Substitutions in a minibinder against a DUF433 protein

The target was a bacterial DUF433 domain-containing protein: MAKTSPVSVRLSPELLEEIEREARRTARPASRVIQSVLKEGVRMRRCPGIVFTAGPTGRRATVAGSGIDVWEVVRVYKSCKKDFAALSKALPQLSRPQLEAALYYYGCYPDEIEDRLKSEEESFNELSSRPFMQRFRV

The starting binder was this: DILELLKKAYELAEKGEKSSYKSEDLGLEARYDGNSNYPHPYLYDAKTGKVFPLNFDERIQKILKKEIKKEEEEQ

Modelled complex:
Amino acid sequence: MAKTSPVSVRLSPELLEEIEREARRTARPASRVIQSVLKEGVRMRRCPGIVFTAGPTGRRATVAGSGIDVWEVVRVYKSCKKDFAALSKALPQLSRPQLEAALYYYGCYPDEIEDRLKSEEESFNELSSRPFMQRFRV
Amino acid sequence: DILELLKKAYELAEKGEKSSYKSEDLGLEARYDGNSNYPHPYLYDAKTGKVFPLNFDERIQKILKKEIKKEEEEQ
């Protein structure tokens, strides 16, 4: 990152206390919390209908109100050869605006989503390679 | 038995409460966090900290459906 420049902001005591509380709750430095919140806030403003949720695989971009992550929509989309009509049929629980929101986020942040897809595939491959899983493969 | 562990994982999610089930033989634990932030079961390897998501993966679901049907025919 050859072009990092510091930016200074003055925080109200109330906001700083909220940030410090979050830092303690998550066992993270306050500066990391600030960076995370700013990044997510900017992304949510750019990409309506997307939120960020915590889980055992980390924080993920998720289609708001659905429990379905952006990377999950993109995985299905690719398996449908990027045919939106097929995607909609494969994920009937999601409305057209919800599917469009996920695909818009992917278009804005493709590296993040591709990295998540790779990580999820690696997890499946690792599990699938365990001896007790071999009986289920051809 | 991995089949029982996978079945248990989805059963935990069906109940909707935070819960887990450990398989000593496999060294894995089925988990469900019981909240709306991550509404899926997963497998967890406590020795390595590795998480194996089970987000209704069609590959896993296909295995379960086939093996459940096979067990029912044997009963």

All structures and binding verdicts here were computed predictions, not measurements.

1. We began with two binder substitutions, Phe52→Tyr and Leu54→Phe. Phe52, on a strand, lay against the target's Glu126, Leu127 and Arg130, while loop residue Leu54 had no lasting contact. The predicted verdict was beneficial, and this variant became the template, the best design so far. Tyr52 packed against target Ser123 and Leu127 and hydrogen-bonded to Glu126 and Arg130; Phe54 found no steady partner. The added hydroxyl plausibly suited those charged neighbours, though neither substitution was tested alone.

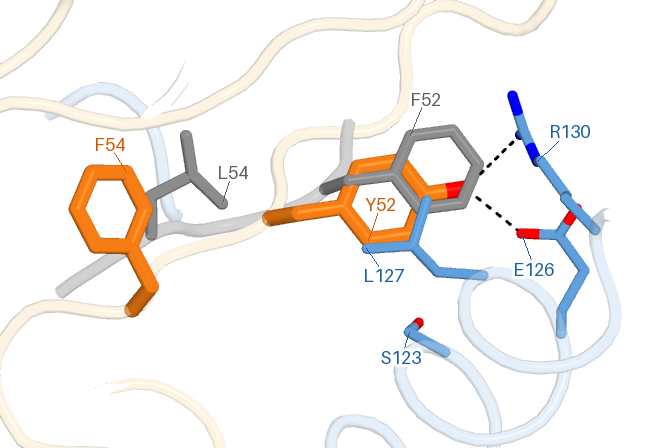
Phe52→Tyr and Leu54→Phe, with old side chains gray, new ones orange, and target Ser123, Glu126, Leu127 and Arg130 blue. Each close-up shows one of several predicted models, with close polar atoms joined by dashes; only those that persist from model to model count as bonds in the text.

2. Next came Val51→Ile and Arg59→Lys. Strand residue Val51 touched target Pro56; helical Arg59 formed a salt bridge with target Glu121, rested on Phe124 and sat near the like-charged Arg75. Versus the template, the variant was predicted to be the weaker binder. Ile51 additionally reached target Thr57, but Lys59 held nothing steadily, so losing arginine's contacts may have outweighed the gain.

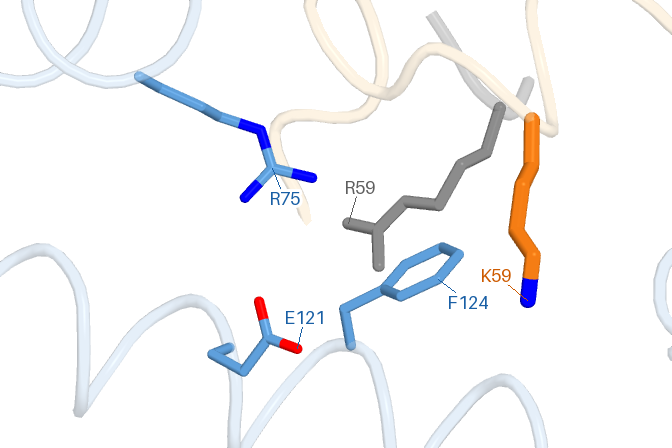
Arg59→Lys beside target Arg75, Glu121 and Phe124.

3. Tyr52→Trp replaced the ring bonded to target Glu126 and Arg130, and Glu58→Arg changed a helical residue that grazed target Ser79. The pair weakened predicted binding. Trp52 hydrogen-bonded to target Ser123 instead, and Arg58 had no stable partner. Giving up tyrosine's bonds could explain this, as could adding positive charge near target Arg75.

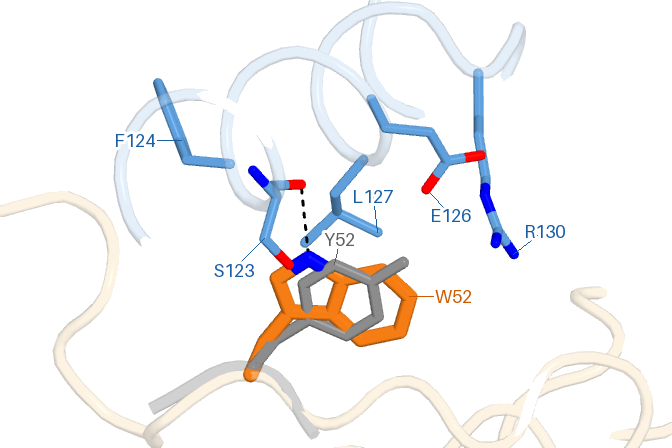
Tyr52→Trp among target Ser123, Glu126, Leu127 and Arg130.

4. Arg59→Trp, on its own, changed the side chain spanning target Glu121 and Phe124. In the model, it appeared to leave the design worse at binding. Trp59 lay against target Phe124, Ser128 and Met133, but the salt bridge was gone. Extra hydrophobic surface apparently could not replace what arginine supplied.

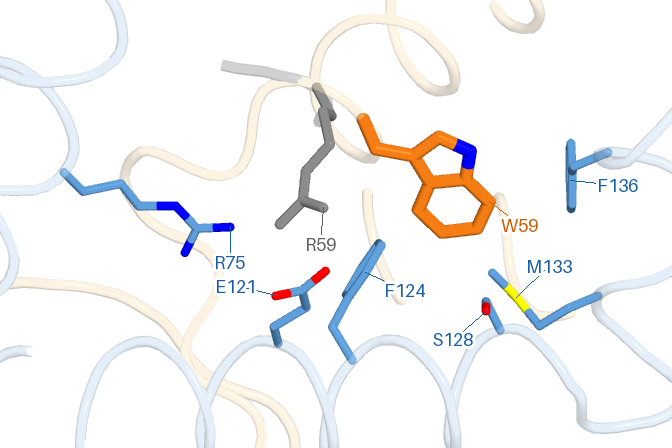
Arg59→Trp with target Glu121, Phe124, Ser128 and Met133.

5. Leu26→Lys and Phe56→Asp altered two loops, where Leu26 touched target Phe132 and Phe56 nestled among target Ile68, Glu72 and Leu91. The computed verdict was strongly detrimental. The binder could not be placed reliably, leaving no new contacts to read. Charges on hydrophobic patches were probably costly, and Asp56 may also have repelled target Glu72.

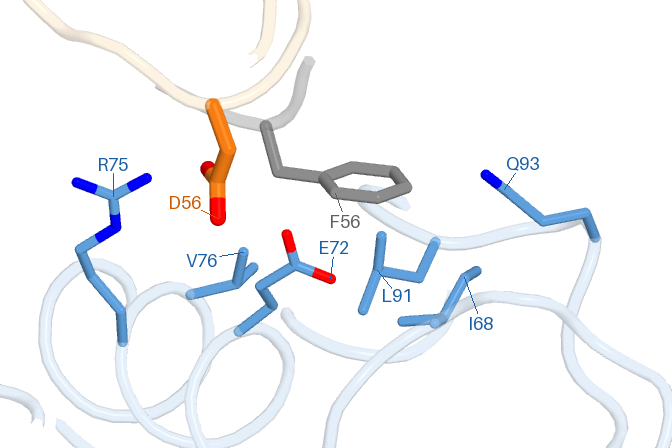
Phe56→Asp, laid onto the template's pose, with target Ile68, Glu72 and Leu91.

6. Ile60→Ala shortened a helical side chain that touched the target's Phe124 and Phe136. Against the template, this was predicted to be a much weaker binder. Ala60 reached only Phe124, and binder Pro53 and Phe56 lost packing too. Isoleucine's bulk therefore seemed to help seat the neighbouring loop.

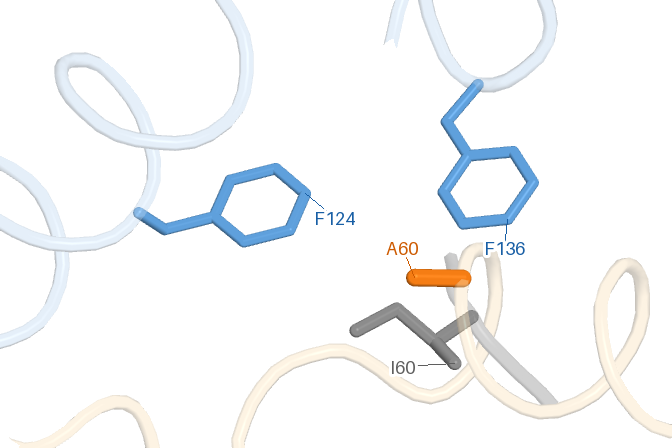
Ile60→Ala beside target Phe124 and Phe136.

7. This step combined Pro39→Tyr, at a loop contact with target Gly67, and Glu58→Ser, beside target Ser79. Together they weakened modelled binding. Tyr39 still met Gly67 and Ser58 brushed target Arg75, but binder Asn37 lost its backbone hydrogen bond to target Arg60, among other shifts. Proline's rigidity may have helped shape that loop, although the two effects were not separated.

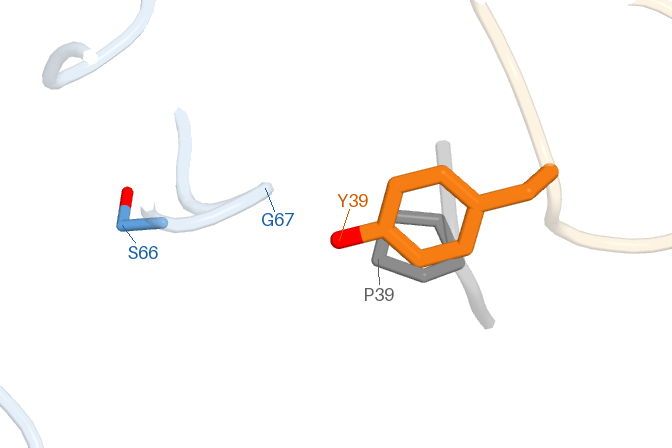
Pro39→Tyr next to target Ser66 and Gly67.

8. Tyr38→Phe and Pro53→Tyr both fell in loops. Tyr38 touched target Pro56, and Pro53 touched target Thr57 and Trp71. In the model, the design appeared worse at binding. Yet both positions kept those partners, Phe38 added target Thr57 and Arg60, and Tyr53 hydrogen-bonded to target Glu72. Binder Lys50 lost its bond to target Ser123, but the contacts offered no clear explanation.

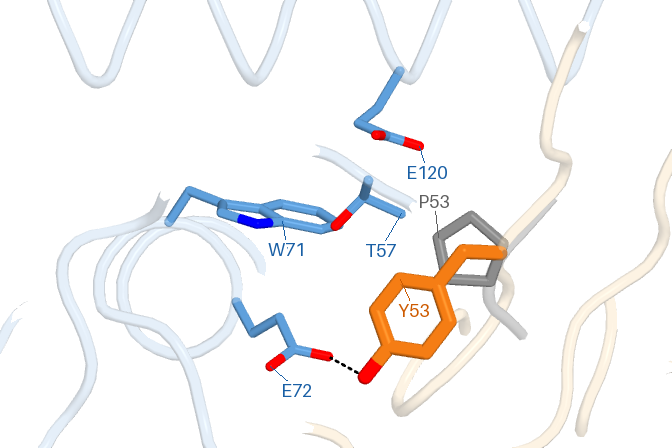
Pro53→Tyr with target Thr57, Trp71 and Glu72.

9. Pro39→Asp and Arg59→Lys revisited the proline on target Gly67 and the arginine on target Glu121 and Phe124. The prediction came back severely detrimental, with no trustworthy bound arrangement. Lys59 had accompanied a smaller loss in step 2, so suspicion fell on Asp39, which perhaps loosened the loop or brought negative charge near target Asp69.

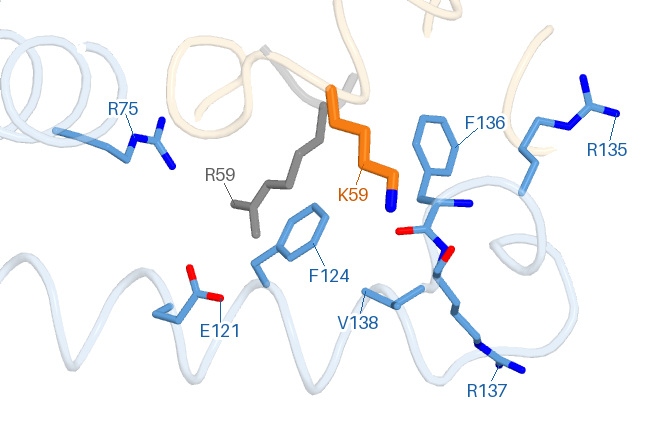
Arg59→Lys, overlaid on the template's pose, with target Arg75, Glu121 and Phe124.

10. Glu67→Tyr replaced a helical residue of the binder that was salt-bridged to target Arg135. Versus the template, the variant was expected to bind about equally well, and it was not kept. Tyr67 made no persistent contact, while binder Leu3 gained one with target Phe136. The salt bridge was probably worth little, or its loss was offset.

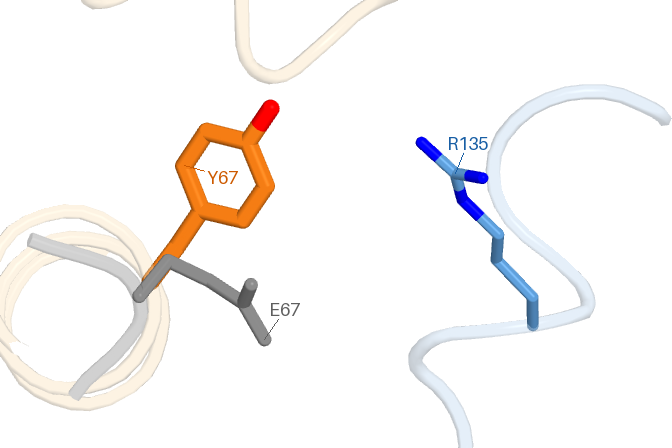
Glu67→Tyr beside target Arg135.

11. Asp57→Asn neutralized a loop residue that leaned on target Arg75 and paired with its charge. The substitution strengthened predicted binding and entered the template. Asn57 stayed against Arg75 and reached target Phe124, while binder Glu58 settled onto target Ser79. A neutral amide may have been easier to bury beside an aromatic ring, even at the price of a salt bridge.

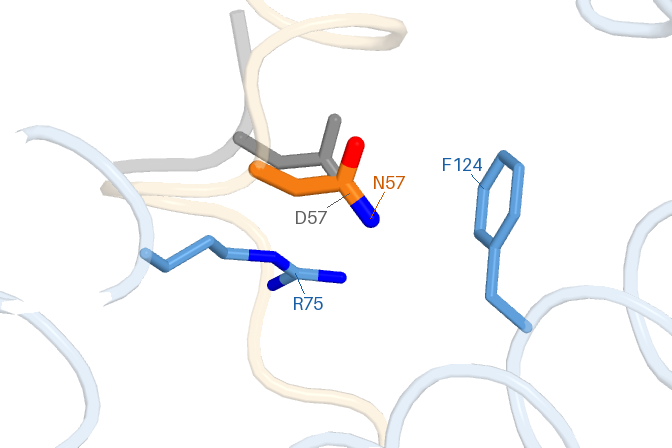
Asp57→Asn with target Arg75 and Phe124.

12. Then came Asn57→Pro and Glu58→Lys. Asn57 touched target Arg75 and Phe124, and Glu58 now hydrogen-bonded to target Ser79. The model made this design look far worse at binding. Neither new residue engaged the target steadily, and binder Tyr38 lost a hydrogen bond to target Glu72. Proline may have distorted the loop, or Arg75 may have repelled the lysine.

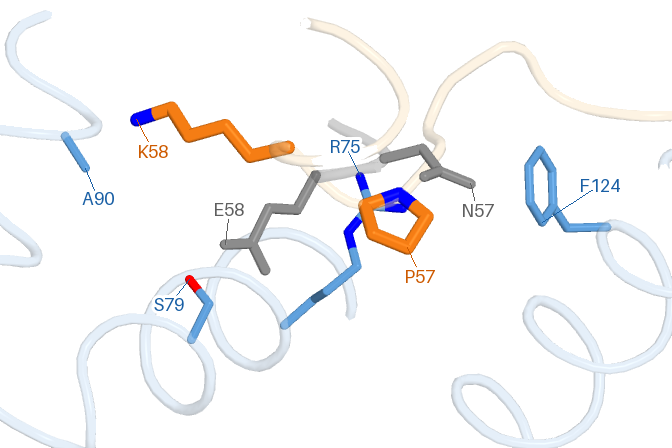
Asn57→Pro and Glu58→Lys near target Arg75, Ser79 and Phe124.

13. Gly49→Asn added a side chain at a strand position with no regular target contact. The computed verdict was inconsequential, and the template stayed. Asn49 found no partner either, which likely explained the indifference.

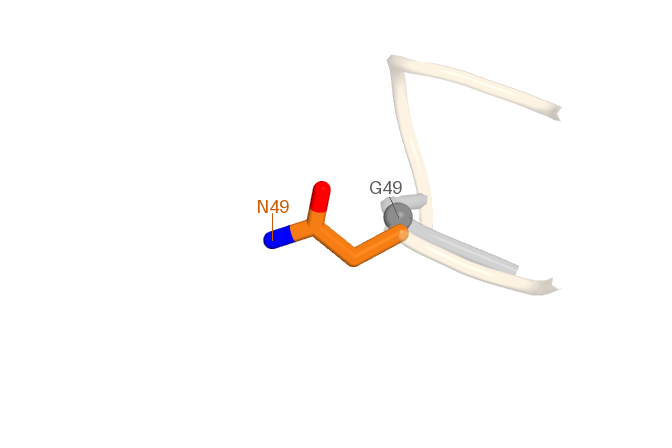
Gly49→Asn, with no target residue close enough to draw.

14. His40→Phe and Glu58→Pro followed. Loop residue His40 hydrogen-bonded to the backbone of target Gly67, and Glu58 to target Ser79. Compared with the template, the variant was predicted to be the stronger binder, and both substitutions were carried forward. Phe40 lay against target Gly67 and Ile68, and Pro58 against target Arg75, Val76 and Ser79. Nonpolar packing apparently repaid the lost bonds, and proline often suits the start of a helix, but neither change could be credited alone.

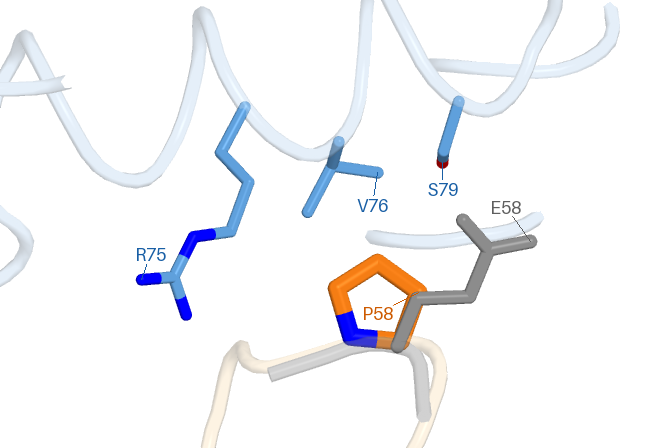
Glu58→Pro with target Arg75, Val76 and Ser79.

15. Phe56→Leu and Ile63→Val trimmed two side chains: the loop ring among target Ile68, Glu72 and Leu91, and a helical residue on target Arg135 and Phe136. They weakened computed binding. Val63 kept its partners, but Leu56 no longer reached Glu72, and neither did binder Tyr38. The smaller residues probably filled the interface less well.

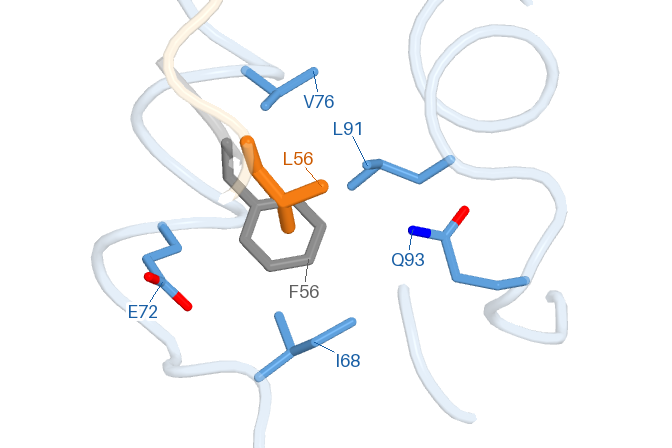
Phe56→Leu among target Ile68, Glu72 and Leu91.

16. Tyr38→Ile replaced the loop ring that by now touched target Pro56 and hydrogen-bonded to target Glu72. In the model, it left the design much worse at binding. No dependable placement emerged, so I could only infer that a short, branched side chain lacked the reach and polar tip this site favored.

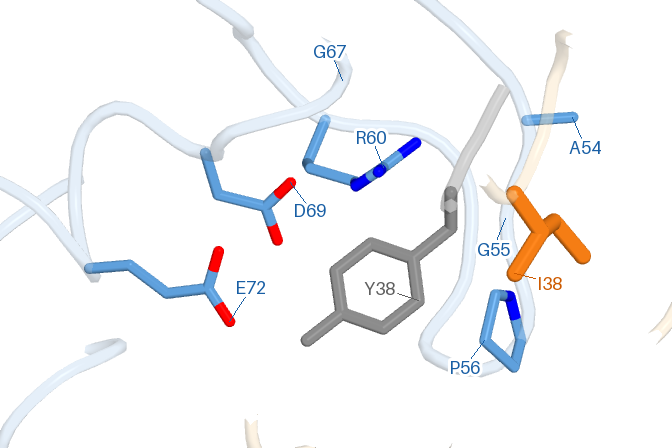
Tyr38→Ile, superimposed on the template's pose, with target Pro56, Arg60 and Glu72.

17. Tyr38→Arg changed that same partner of target Pro56 and Glu72. The predicted verdict was detrimental. Arg38 formed salt bridges with target Asp69 and Glu72 and bonded to the Gly67 backbone, but it left Pro56 and approached the positive Arg60, which lost its bond to binder Asn37. Repulsion and lost packing likely outweighed the new charge pairs.

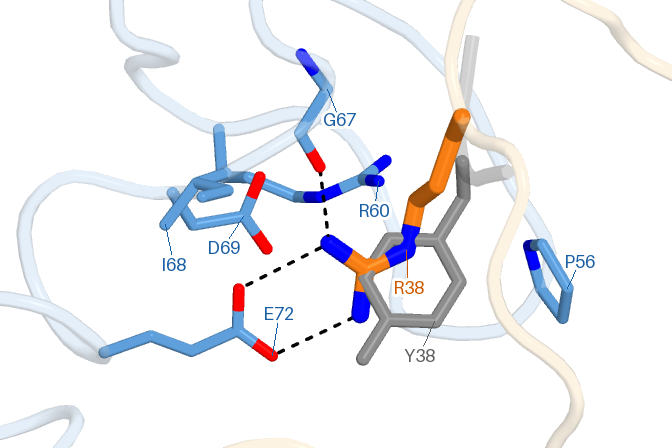
Tyr38→Arg with target Pro56, Arg60, Asp69 and Glu72.

The best design was the template from step 14, carrying His40→Phe, Phe52→Tyr, Leu54→Phe, Asp57→Asn and Glu58→Pro. It was predicted to bind far better than the start, with a confidently modelled interface.

Its sequence was: DILELLKKAYELAEKGEKSSYKSEDLGLEARYDGNSNYPFPYLYDAKTGKVYPFNFNPRIQKILKKEIKKEEEEQ

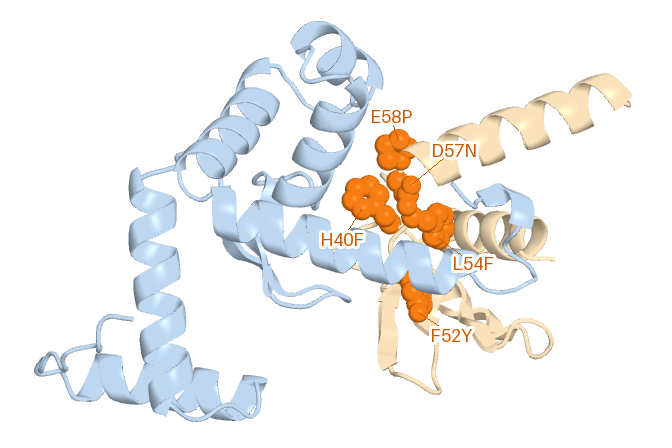
The whole final complex, with the target pale blue, the binder pale orange and side chains differing from the start as orange spheres.

So what did this target want? The predictions favored bulky hydrophobic residues at binder positions 56 and 60: phenylalanine against target Ile68 and Leu91 and, on more direct evidence, isoleucine against target Phe124 and Phe136. Binder Ile2, Leu6, Leu26, Leu28 and Ile63 covered the target patch around Phe132 and Phe136, though none was tested alone. Where the target mixed nonpolar surface with charges, the model preferred tyrosine at binder positions 38 and 52, able both to pack and to hydrogen-bond, and arginine at 59. Facing target Arg75, it favored neutral Asn57 on the binder, with Pro58 beside it and Phe40 near target Ile68 supported only as a pair.

The predictions argued against shrinking the hydrophobic anchors and, from paired substitutions, against charging them, replacing binder Pro39 or Pro53, or placing proline at 57 or a positive residue at 58. Neither a larger ring nor an extra salt bridge guaranteed better predicted binding.